# Side-chain replacements in an antibody Fv directed at a cupin barrel

The site on the target, a Cupin 2 conserved barrel domain-containing protein from Roseobacteraceae, posed a mixed chemical problem. Its strands presented largely nonpolar side chains, while its loops carried acidic and basic groups close together. An antibody Fv had to accommodate both kinds of surface at once. Binding was never measured, and all structures and outcomes described here are computed predictions.

Target sequence: MALNLIELLTAPDGQPFLDSSDVEFRSSNNDLMGKMARMSEPTSCRHMVFIELPAGFQSTTRVPDCDQIAVVLSGRLRIVATEGAVRSVQAGEVFRLPRAETSSHTLEVVGQETVTIMVVQA

Starting Fv: VH: QVQLVQSGAEVKKPGASVKVSCKVSGYTFSIYSTHWVRQAPGKGLEWMGGFDQSDDEEIYAQKFQGRVTMTEDTSTDTAYMELSSLRSEDTAVYYCATLRIFPFFPIPFPPWGQGTLVTVSS VL: QSVVTQPPSVSAAPGQKVTISCSGSSSNIGNNPVSWYQQLPGTAPKLLIYDNNQRPSGIPDRFSGSKSGTSATLGITGLQTGDEADYYCGTKDSRRYVWVFGGGTKLTVL

Predicted complex (target, then binder):
């Protein structure tokens, strides 16, 4: 099945919203890839870090300093956008918080377990 | 213990340049960027610019664009701020301060250097 | 003029409470966390509050911070003569990705 990417996006009217889209996997005419492999468009990045967030963690509202793509490895997060849009992110799910003026959000740990996240920054 | 140690006071004539150094020590397992803030006698704090290590980009306040260059030597953990075409209005104490980068919630300027007085006079 | 404003001065007697305001806009205080710095005479600034209301280790709990809308407030209770200093708020402006400081507030303890 498709790999979903949860993104904090900006509507044409300037309002933030959370949406999911499928990651597009492509095969070439077999001049770049083996018959059993497909890949998404490459993404440039600079740093990767693992973090643990304790139960009860809630960030302050902020706009990201850089593009962030993250994978929840264990536990459950909640993303809350400025207009009250809310999205739960479970283990195995991927989310993106872009560097944009309208990407104001908070992050909350859901439940009583530590959340472990791999964060890739561009 | 994190310490920021700056180079000593400077006396310059109008039209000259000055280069202030800031040696950072004591960070472990941390990503940080170095920022520069100045304070004219009897005046408030004025952010000049900073280097975001995750983006490899320096950002300067518009007032200083074209006159300031901020660099780092990662082999010595030393940051530099060079201000050219000095005027008497540039007489100030120049501080370095670090932005501690933690994904989603960076800590702004927990330590500051001791300051470097730059006097511009004929 | 600073895009983030503070009263130029406040005063109160020892033992009393004072608040210092910091007013901005949605592009700075509204959407980014606020920090507060104490600058004692002749010294470098020192971080008092980050993330609107968090105290670094070593900062006593009589210093507090809060934020509502596009305004932030530093509260100081149990004033001591050693609290006499300049106080600055700081935040990021997300439109230009720059840092901004308020103009500073001189606290006098009488």
């Amino acid at each position: 099945m498709a790999l979903n990417l949860i993104e904090l996006l900006t509507a044409p009217d300037g309002q933030p919203f959370l949406d999911s889209s499928d990651v597009e996997f492509r095969s070439s005419n077999n001049d770049l890839m083996g018959k059993m492999a497909r890949m998404s468009e490459p993404t440039s990045c600079r740093h990767m870090v693992f973090i643990e967030l304790p139960a009860g963690f809630q960030s302050t509202t902020r706009v990201p300093d850089c593009d962030q793509i993250a994978v929840v490895l264990s536990g459950r997060l909640r993303i809350v956008a400025t207009e009250g849009a809310v999205r739960s992110v479970q283990a195995g799910e991927v989310f993106r918080l872009p560097r944009a003026e309208t990407s104001s959000h908070t992050l909350e740990v859901v439940g009583q377990e530590t959340v472990t996240i791999m964060v890739v920054q561009a | 213990q994190v310490q920021l140690v700056q180079s000593g006071a400077e006396v310059k004539k109008p039209g000259a340049s000055v280069k202030v150094s800031c040696k950072v020590s004591g960070y472990t397992f941390s990503i940080y960027s170095t920022h520069w803030v100045r304070q004219a006698p009897g005046k408030g704090l004025e952010w000049m610019g900073g280097f975001d290590q995750s983006d490899d980009e320096e950002i300067y306040a518009q007032k200083f664009q074209g006159r300031v260059t901020m660099t780092e030597d990662t082999s010595t953990d030393t940051a530099y701020m060079e201000l050219s075409s000095l005027r008497s209005e540039d007489t100030a104490v120049y501080y370095c301060a670090t932005l501690r980068i933690f994904p989603f919630f960076p800590i702004p300027f927990p330590p500051w250097g001791q300051g470097t007085l730059v006097t511009v006079s004929s | 003029q600073s895009v983030v404003t503070q009263p130029p001065s406040v005063s109160a007697a020892p033992g009393q409470k004072v608040t210092i305001s910091c007013s901005g806009s949605s592009s700075n205080i509204g959407n980014n966390p606020v920090s507060w710095y104490q600058q004692l005479p002749g010294t470098a600034p020192k971080l008092l509050i980050y993330d609107n209301n968090q105290r670094p280790s070593g900062i006593p709990d009589r210093f507090s911070g809060s934020k509502s809308g596009t305004s932030a407030t530093l509260g100081i209770t149990g004033l001591q003569t050693g609290d006499e200093a300049d106080y600055y708020c700081g935040t990021k402006d997300s439109r230009r990705y720059v840092w901004v400081f308020g103009g500073g507030t001189k606290l006098t303890v009488l």

Residues are numbered sequentially along each chain, and binder residues are marked VH or VL. Each round made one replacement in the incumbent, the best design up to that point.

## Round 1: VL Tyr97Arg

Introduced into the starting Fv, VL Tyr97Arg compromised the predicted affinity. The CDR-L3 tyrosine had rested against target Arg99, whereas arginine brought a second positive charge close to that residue, probably exchanging useful packing for repulsion. Tyrosine was retained.

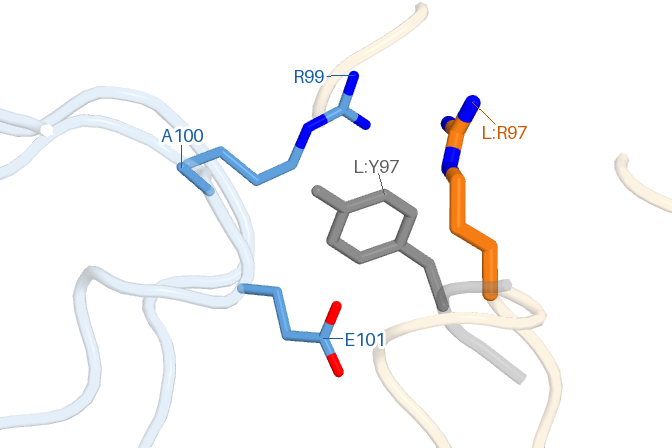
VL Tyr97Arg, with the old side chain in gray, the new one in orange, and target Arg99, Ala100 and Glu101 in blue. Only one of the repeated predictions is pictured each time, with dashes for its possible hydrogen bonds; the description keeps to bonds found in a majority of the models.

## Round 2: VL Lys92Arg

With VL Lys92Arg, affinity was expected to stay roughly level. Both side chains formed a salt bridge from CDR-L3 to target Asp65. Arginine added packing there, but lost the hydrogen bond to the backbone of target Val63 and approached the positive charge of target Arg99. These changes may have cancelled, and the incumbent stood.

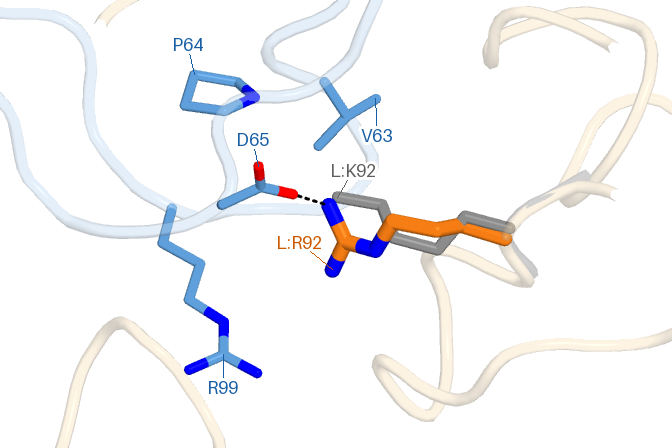
VL Lys92Arg beside target Val63, Pro64, Asp65 and Arg99.

## Round 3: VL Asp51Ser

Modelled affinity after VL Asp51Ser was reduced. The CDR-L2 aspartate had lain against target Thr60 and formed a salt bridge with target Arg62, while serine only grazed Thr60. The backbone hydrogen bond from VH Phe104 to Arg62 also disappeared, suggesting that the carboxylate helped to position this arginine. Aspartate was kept.

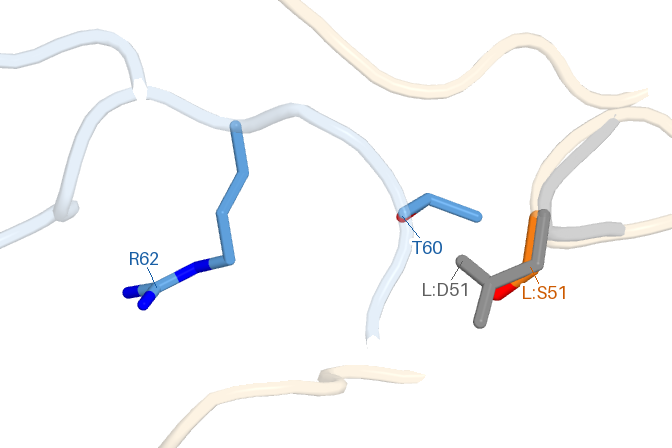
VL Asp51Ser with target Thr60 and Arg62.

## Round 4: VL Arg95Asp

The VL Arg95Asp variant was predicted to bind far less tightly than the incumbent and was set aside. The CDR-L3 arginine had contacted target Glu101. Placing an acid beside that glutamate was plausibly repulsive, although the variant could not be positioned reliably enough to show this.

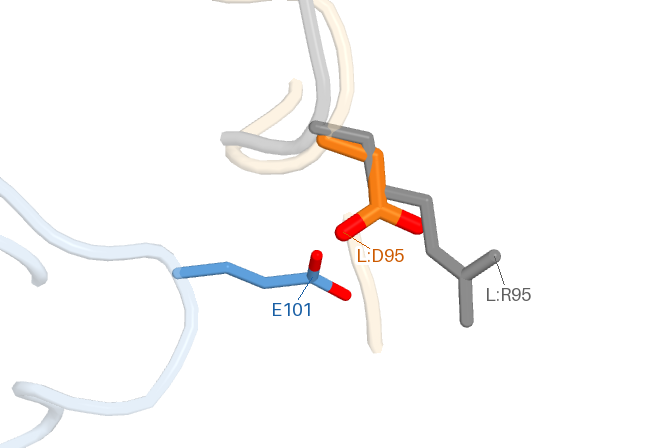
VL Arg95Asp, superposed on the earlier design's pose, near target Glu101.

## Round 5: VH Ser54Asn

The predicted effect of VH Ser54Asn was stronger binding. Serine in CDR-H2 had scarcely reached target Arg46, Cys66 and Ala122. Asparagine settled against target Cys66 and Arg99 and hydrogen-bonded to the backbone of target Asp67, so its amide apparently spanned a gap that the hydroxyl could not. This variant became the incumbent.

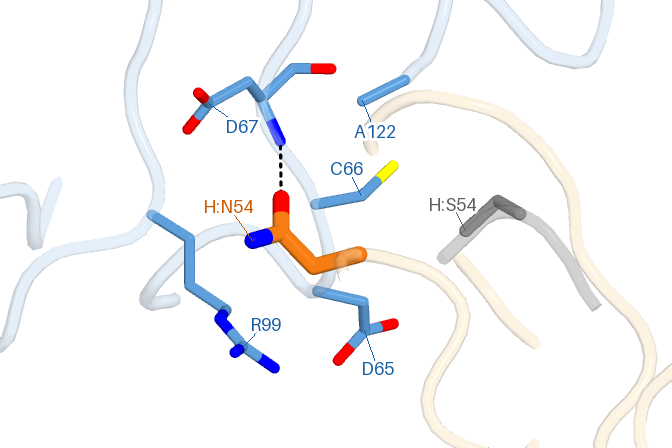
VH Ser54Asn among target Cys66, Asp67, Arg99 and Ala122, with the earlier binder superposed on the variant's pose.

## Round 6: VL Asn32Gly

VL Asn32Gly led to a large loss of predicted affinity. The CDR-L1 asparagine had hydrogen-bonded to the backbone of target Val63. The variant yielded no dependable model, but glycine lacks the amide and may also have loosened the loop. Asparagine stayed.

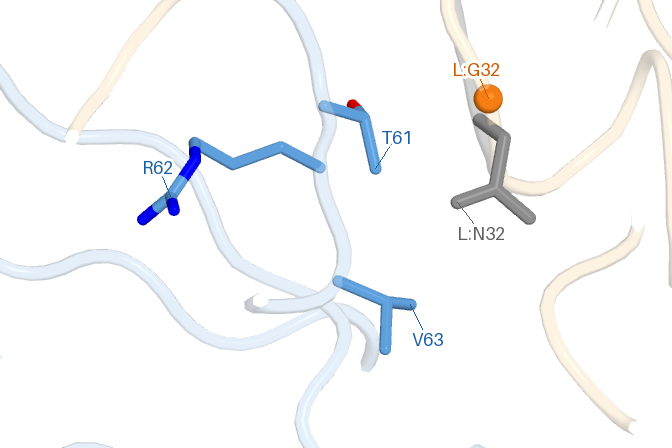
VL Asn32Gly alongside target Thr61, Arg62 and Val63.

## Round 7: VL Asp51Thr

Placed in the incumbent, VL Asp51Thr severely compromised the computed affinity and was discarded. In this background, aspartate had both packed against and hydrogen-bonded to target Thr60, whereas the contacts of threonine were uncertain. Together with the serine result, this suggested that a small hydroxyl side chain could not stand in for the carboxylate.

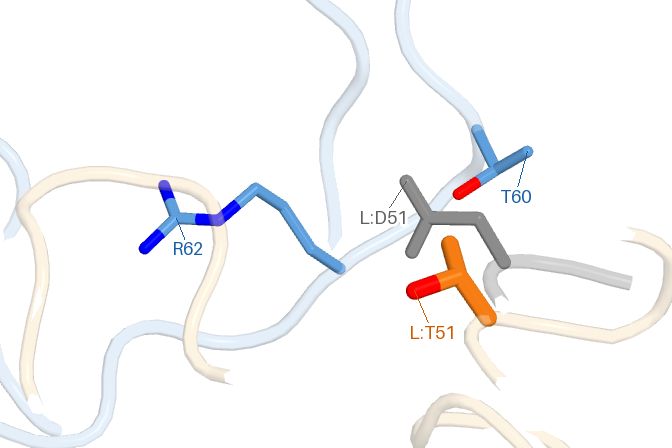
VL Asp51Thr with target Thr60 and Arg62.

## Round 8: VL Asn32Trp

With VL Asn32Trp, affinity was expected to fall sharply, and the incumbent was unchanged. No trustworthy arrangement of the complex emerged. The bulky indole probably could not reproduce the hydrogen bond from asparagine to the backbone of target Val63, a loss that would also account for the glycine result.

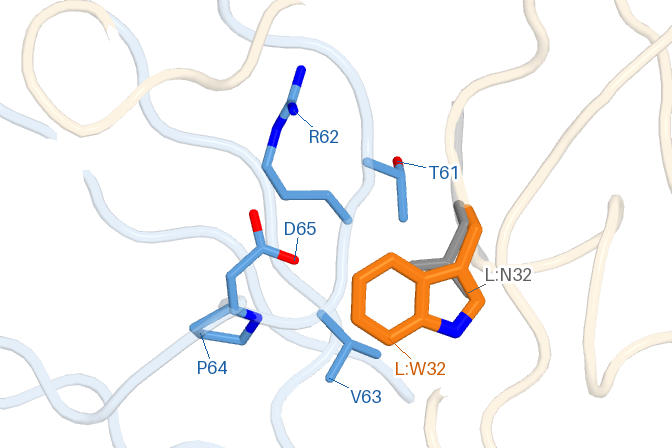
VL Asn32Trp, superposed on the earlier design's pose, beside target Thr61 through Asp65.

## Round 9: VH Asp55Trp

Predicted affinity after VH Asp55Trp was greatly reduced. The CDR-H2 aspartate had formed a salt bridge with target Arg99, which a neutral indole cannot do. Because the variant's placement was unreliable, lost charge could not be distinguished from added bulk as the cause. Aspartate was retained.

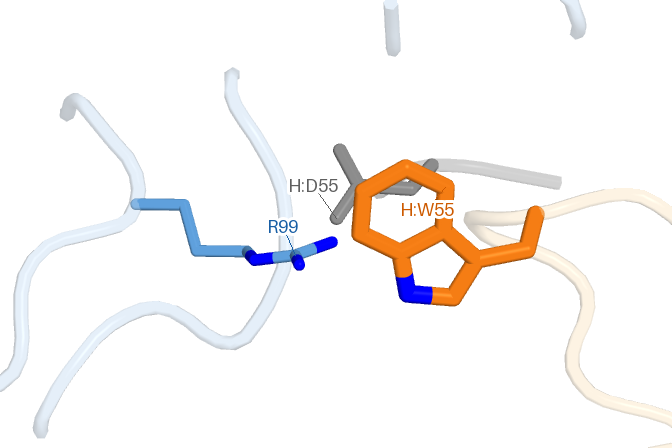
VH Asp55Trp and target Arg99.

## Round 10: VH Asn54Gln

The VH Asn54Gln variant was predicted to bind about as tightly as the incumbent. Glutamine preserved the packing against target Cys66 and Arg99 and the bond to the backbone of target Asp67, and added a further hydrogen bond to Asp67. Elsewhere, VH Gln53 gained contact with Cys66, but VL Lys92 came near the like charge of Arg99, perhaps offsetting the gains. Asparagine remained.

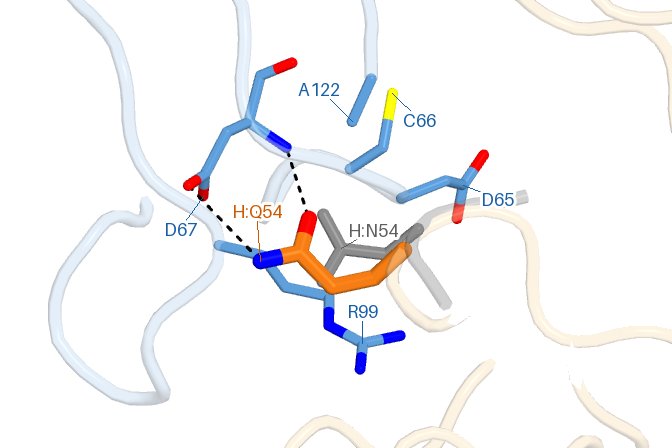
VH Asn54Gln among target Asp65, Cys66, Asp67, Arg99 and Ala122.

## Round 11: VL Pro33Lys

The modelled effect of VL Pro33Lys was much weaker binding, so proline was kept. This CDR-L1 residue had sat against target Arg62. Lysine could have repelled that arginine or removed a useful backbone constraint, but the resulting structure was too uncertain to support either explanation.

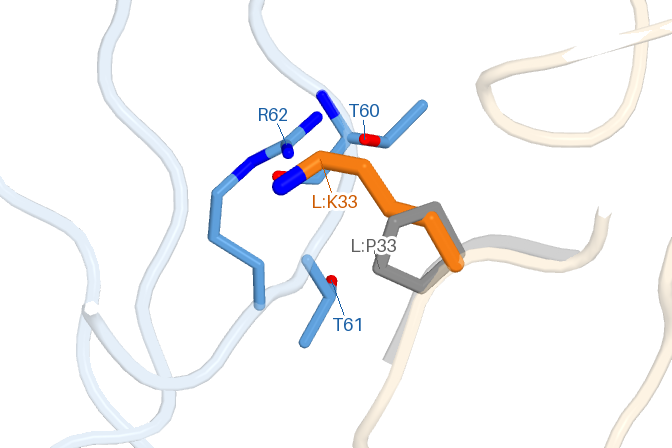
VL Pro33Lys, superposed on the earlier design's pose, with target Thr60, Thr61 and Arg62.

## Round 12: VL Ser94Ile

VL Ser94Ile produced a gain in predicted affinity. Serine in CDR-L3 had packed against target Val63, and isoleucine kept that contact while extending to target Glu101. The larger aliphatic group probably covered more of the valine and the glutamate's methylenes. It joined VH Ser54Asn in the incumbent.

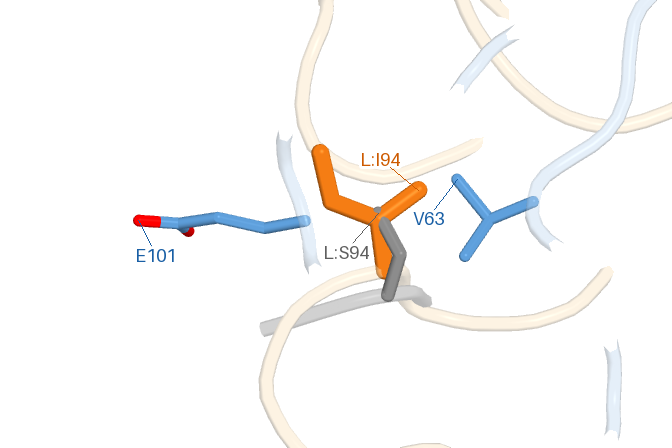
VL Ser94Ile with target Val63 and Glu101.

## Round 13: VH Gln53His

Introduced into this incumbent, VH Gln53His gave a much lower predicted affinity and was not adopted. The CDR-H2 glutamine had only brushed target Asp65, Cys66, Gln121 and Ala122, and the variant had no well-defined binding mode. Such slight contacts did not explain so large a loss.

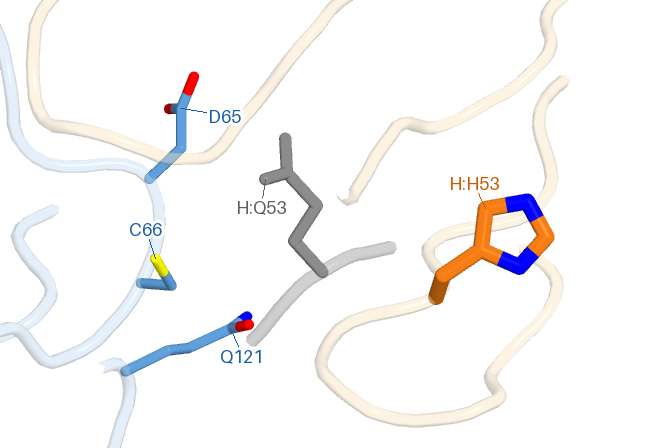
VH Gln53His near target Asp65, Cys66 and Gln121.

## Round 14: VH Phe105Leu

With VH Phe105Leu, affinity was expected to change little. The CDR-H3 phenylalanine had touched target Leu53 and Phe57, while leucine reached only Phe57. A smaller nonpolar group therefore seemed sufficient, but the incumbent kept phenylalanine.

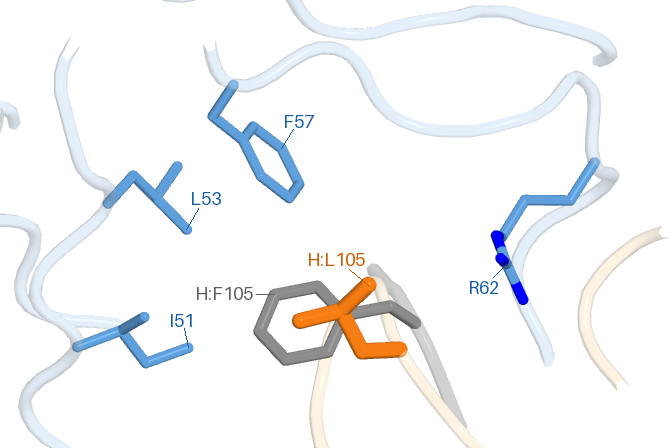
VH Phe105Leu with target Ile51, Leu53, Phe57 and Arg62.

## Round 15: VL Tyr97Arg

Computed affinity after VL Tyr97Arg, now in the VH Ser54Asn/VL Ser94Ile background, was greatly reduced. Tyrosine had still rested against target Arg99, and this time the variant could not be placed with confidence. Repulsion between the arginines remained a plausible cause, and tyrosine again stayed.

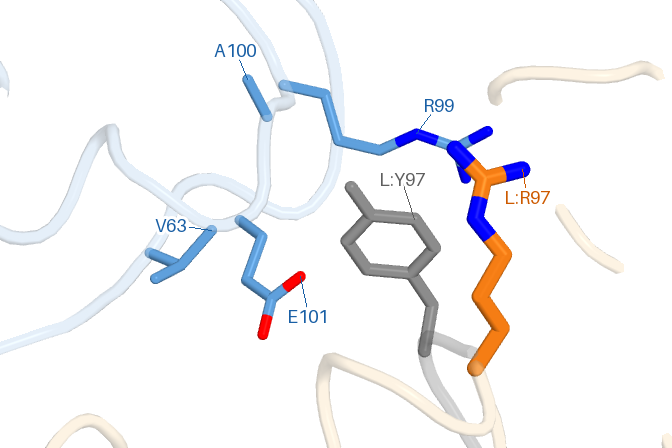
VL Tyr97Arg beside target Val63, Arg99, Ala100 and Glu101.

## Round 16: VH Phe104Trp

The VH Phe104Trp variant was predicted to bind more tightly than the incumbent and replaced it. The CDR-H3 phenylalanine had occupied a pocket formed by target Ile51, Gln68, Phe95, Leu97, Leu107 and Val119. Tryptophan kept these contacts except Gln68, preserved the backbone hydrogen bond to target Arg62, and added packing against target Ser59, Arg62 and His105. It also hydrogen-bonded to His105. Fuller occupancy and the indole NH apparently outweighed the contacts lost between VH Phe105 and target Leu53 and between VH Pro106 and target Arg62.

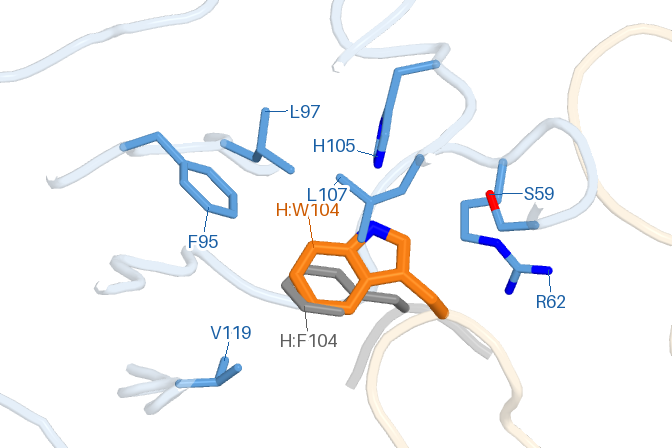
VH Phe104Trp among target Ser59, Arg62, Phe95, Leu97, His105, Leu107 and Val119.

## VH Ser54Asn/VH Phe104Trp/VL Ser94Ile

The best design overall combined VH Ser54Asn/VH Phe104Trp/VL Ser94Ile. Its predicted binding was far better than that of the starting Fv, although its interface was modelled with only moderate confidence.

Final Fv: VH: QVQLVQSGAEVKKPGASVKVSCKVSGYTFSIYSTHWVRQAPGKGLEWMGGFDQNDDEEIYAQKFQGRVTMTEDTSTDTAYMELSSLRSEDTAVYYCATLRIFPWFPIPFPPWGQGTLVTVSS VL: QSVVTQPPSVSAAPGQKVTISCSGSSSNIGNNPVSWYQQLPGTAPKLLIYDNNQRPSGIPDRFSGSKSGTSATLGITGLQTGDEADYYCGTKDIRRYVWVFGGGTKLTVL

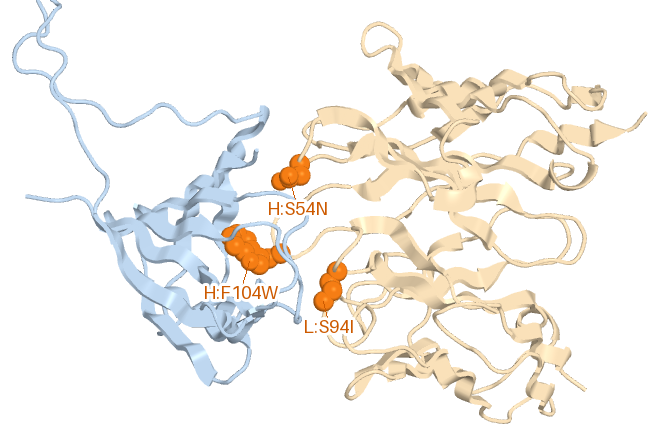
The final complex, with the target in pale blue, the binder in pale orange and the side chains of VH Ser54Asn/VH Phe104Trp/VL Ser94Ile as orange spheres.

The predictions favored a nonpolar CDR-H3 against the target's strands. VH Pro103 covered target Val49, Ile51 and Val119, and the pocket preferred a large aromatic with a hydrogen-bond donor at VH 104. VH 105 accepted either phenylalanine or leucine. At the loops, an amide at VH 54 and a branched aliphatic group at VL 94 were each favored over serine.

Around that core, the predictions favored complementary charges: aspartate at VL 51 for target Arg62 and at VH 55 for target Arg99, lysine or arginine at VL 92 for target Asp65, and arginine at VL 95 for target Glu101. VH Asp52 and VH Asp56 also paired with target arginines but were never varied. The backbone of target Val63 was held by VL Asn31, likewise untested, and by VL Asn32, where neither glycine nor tryptophan was tolerated. The changes to avoid, on these predictions, were removing the acids at VL 51 or VH 55, reversing the charge at VL 95, placing histidine at VH 53, and putting a positive side chain at VL 33 or VL 97, where neutral rings lay against the target's arginines.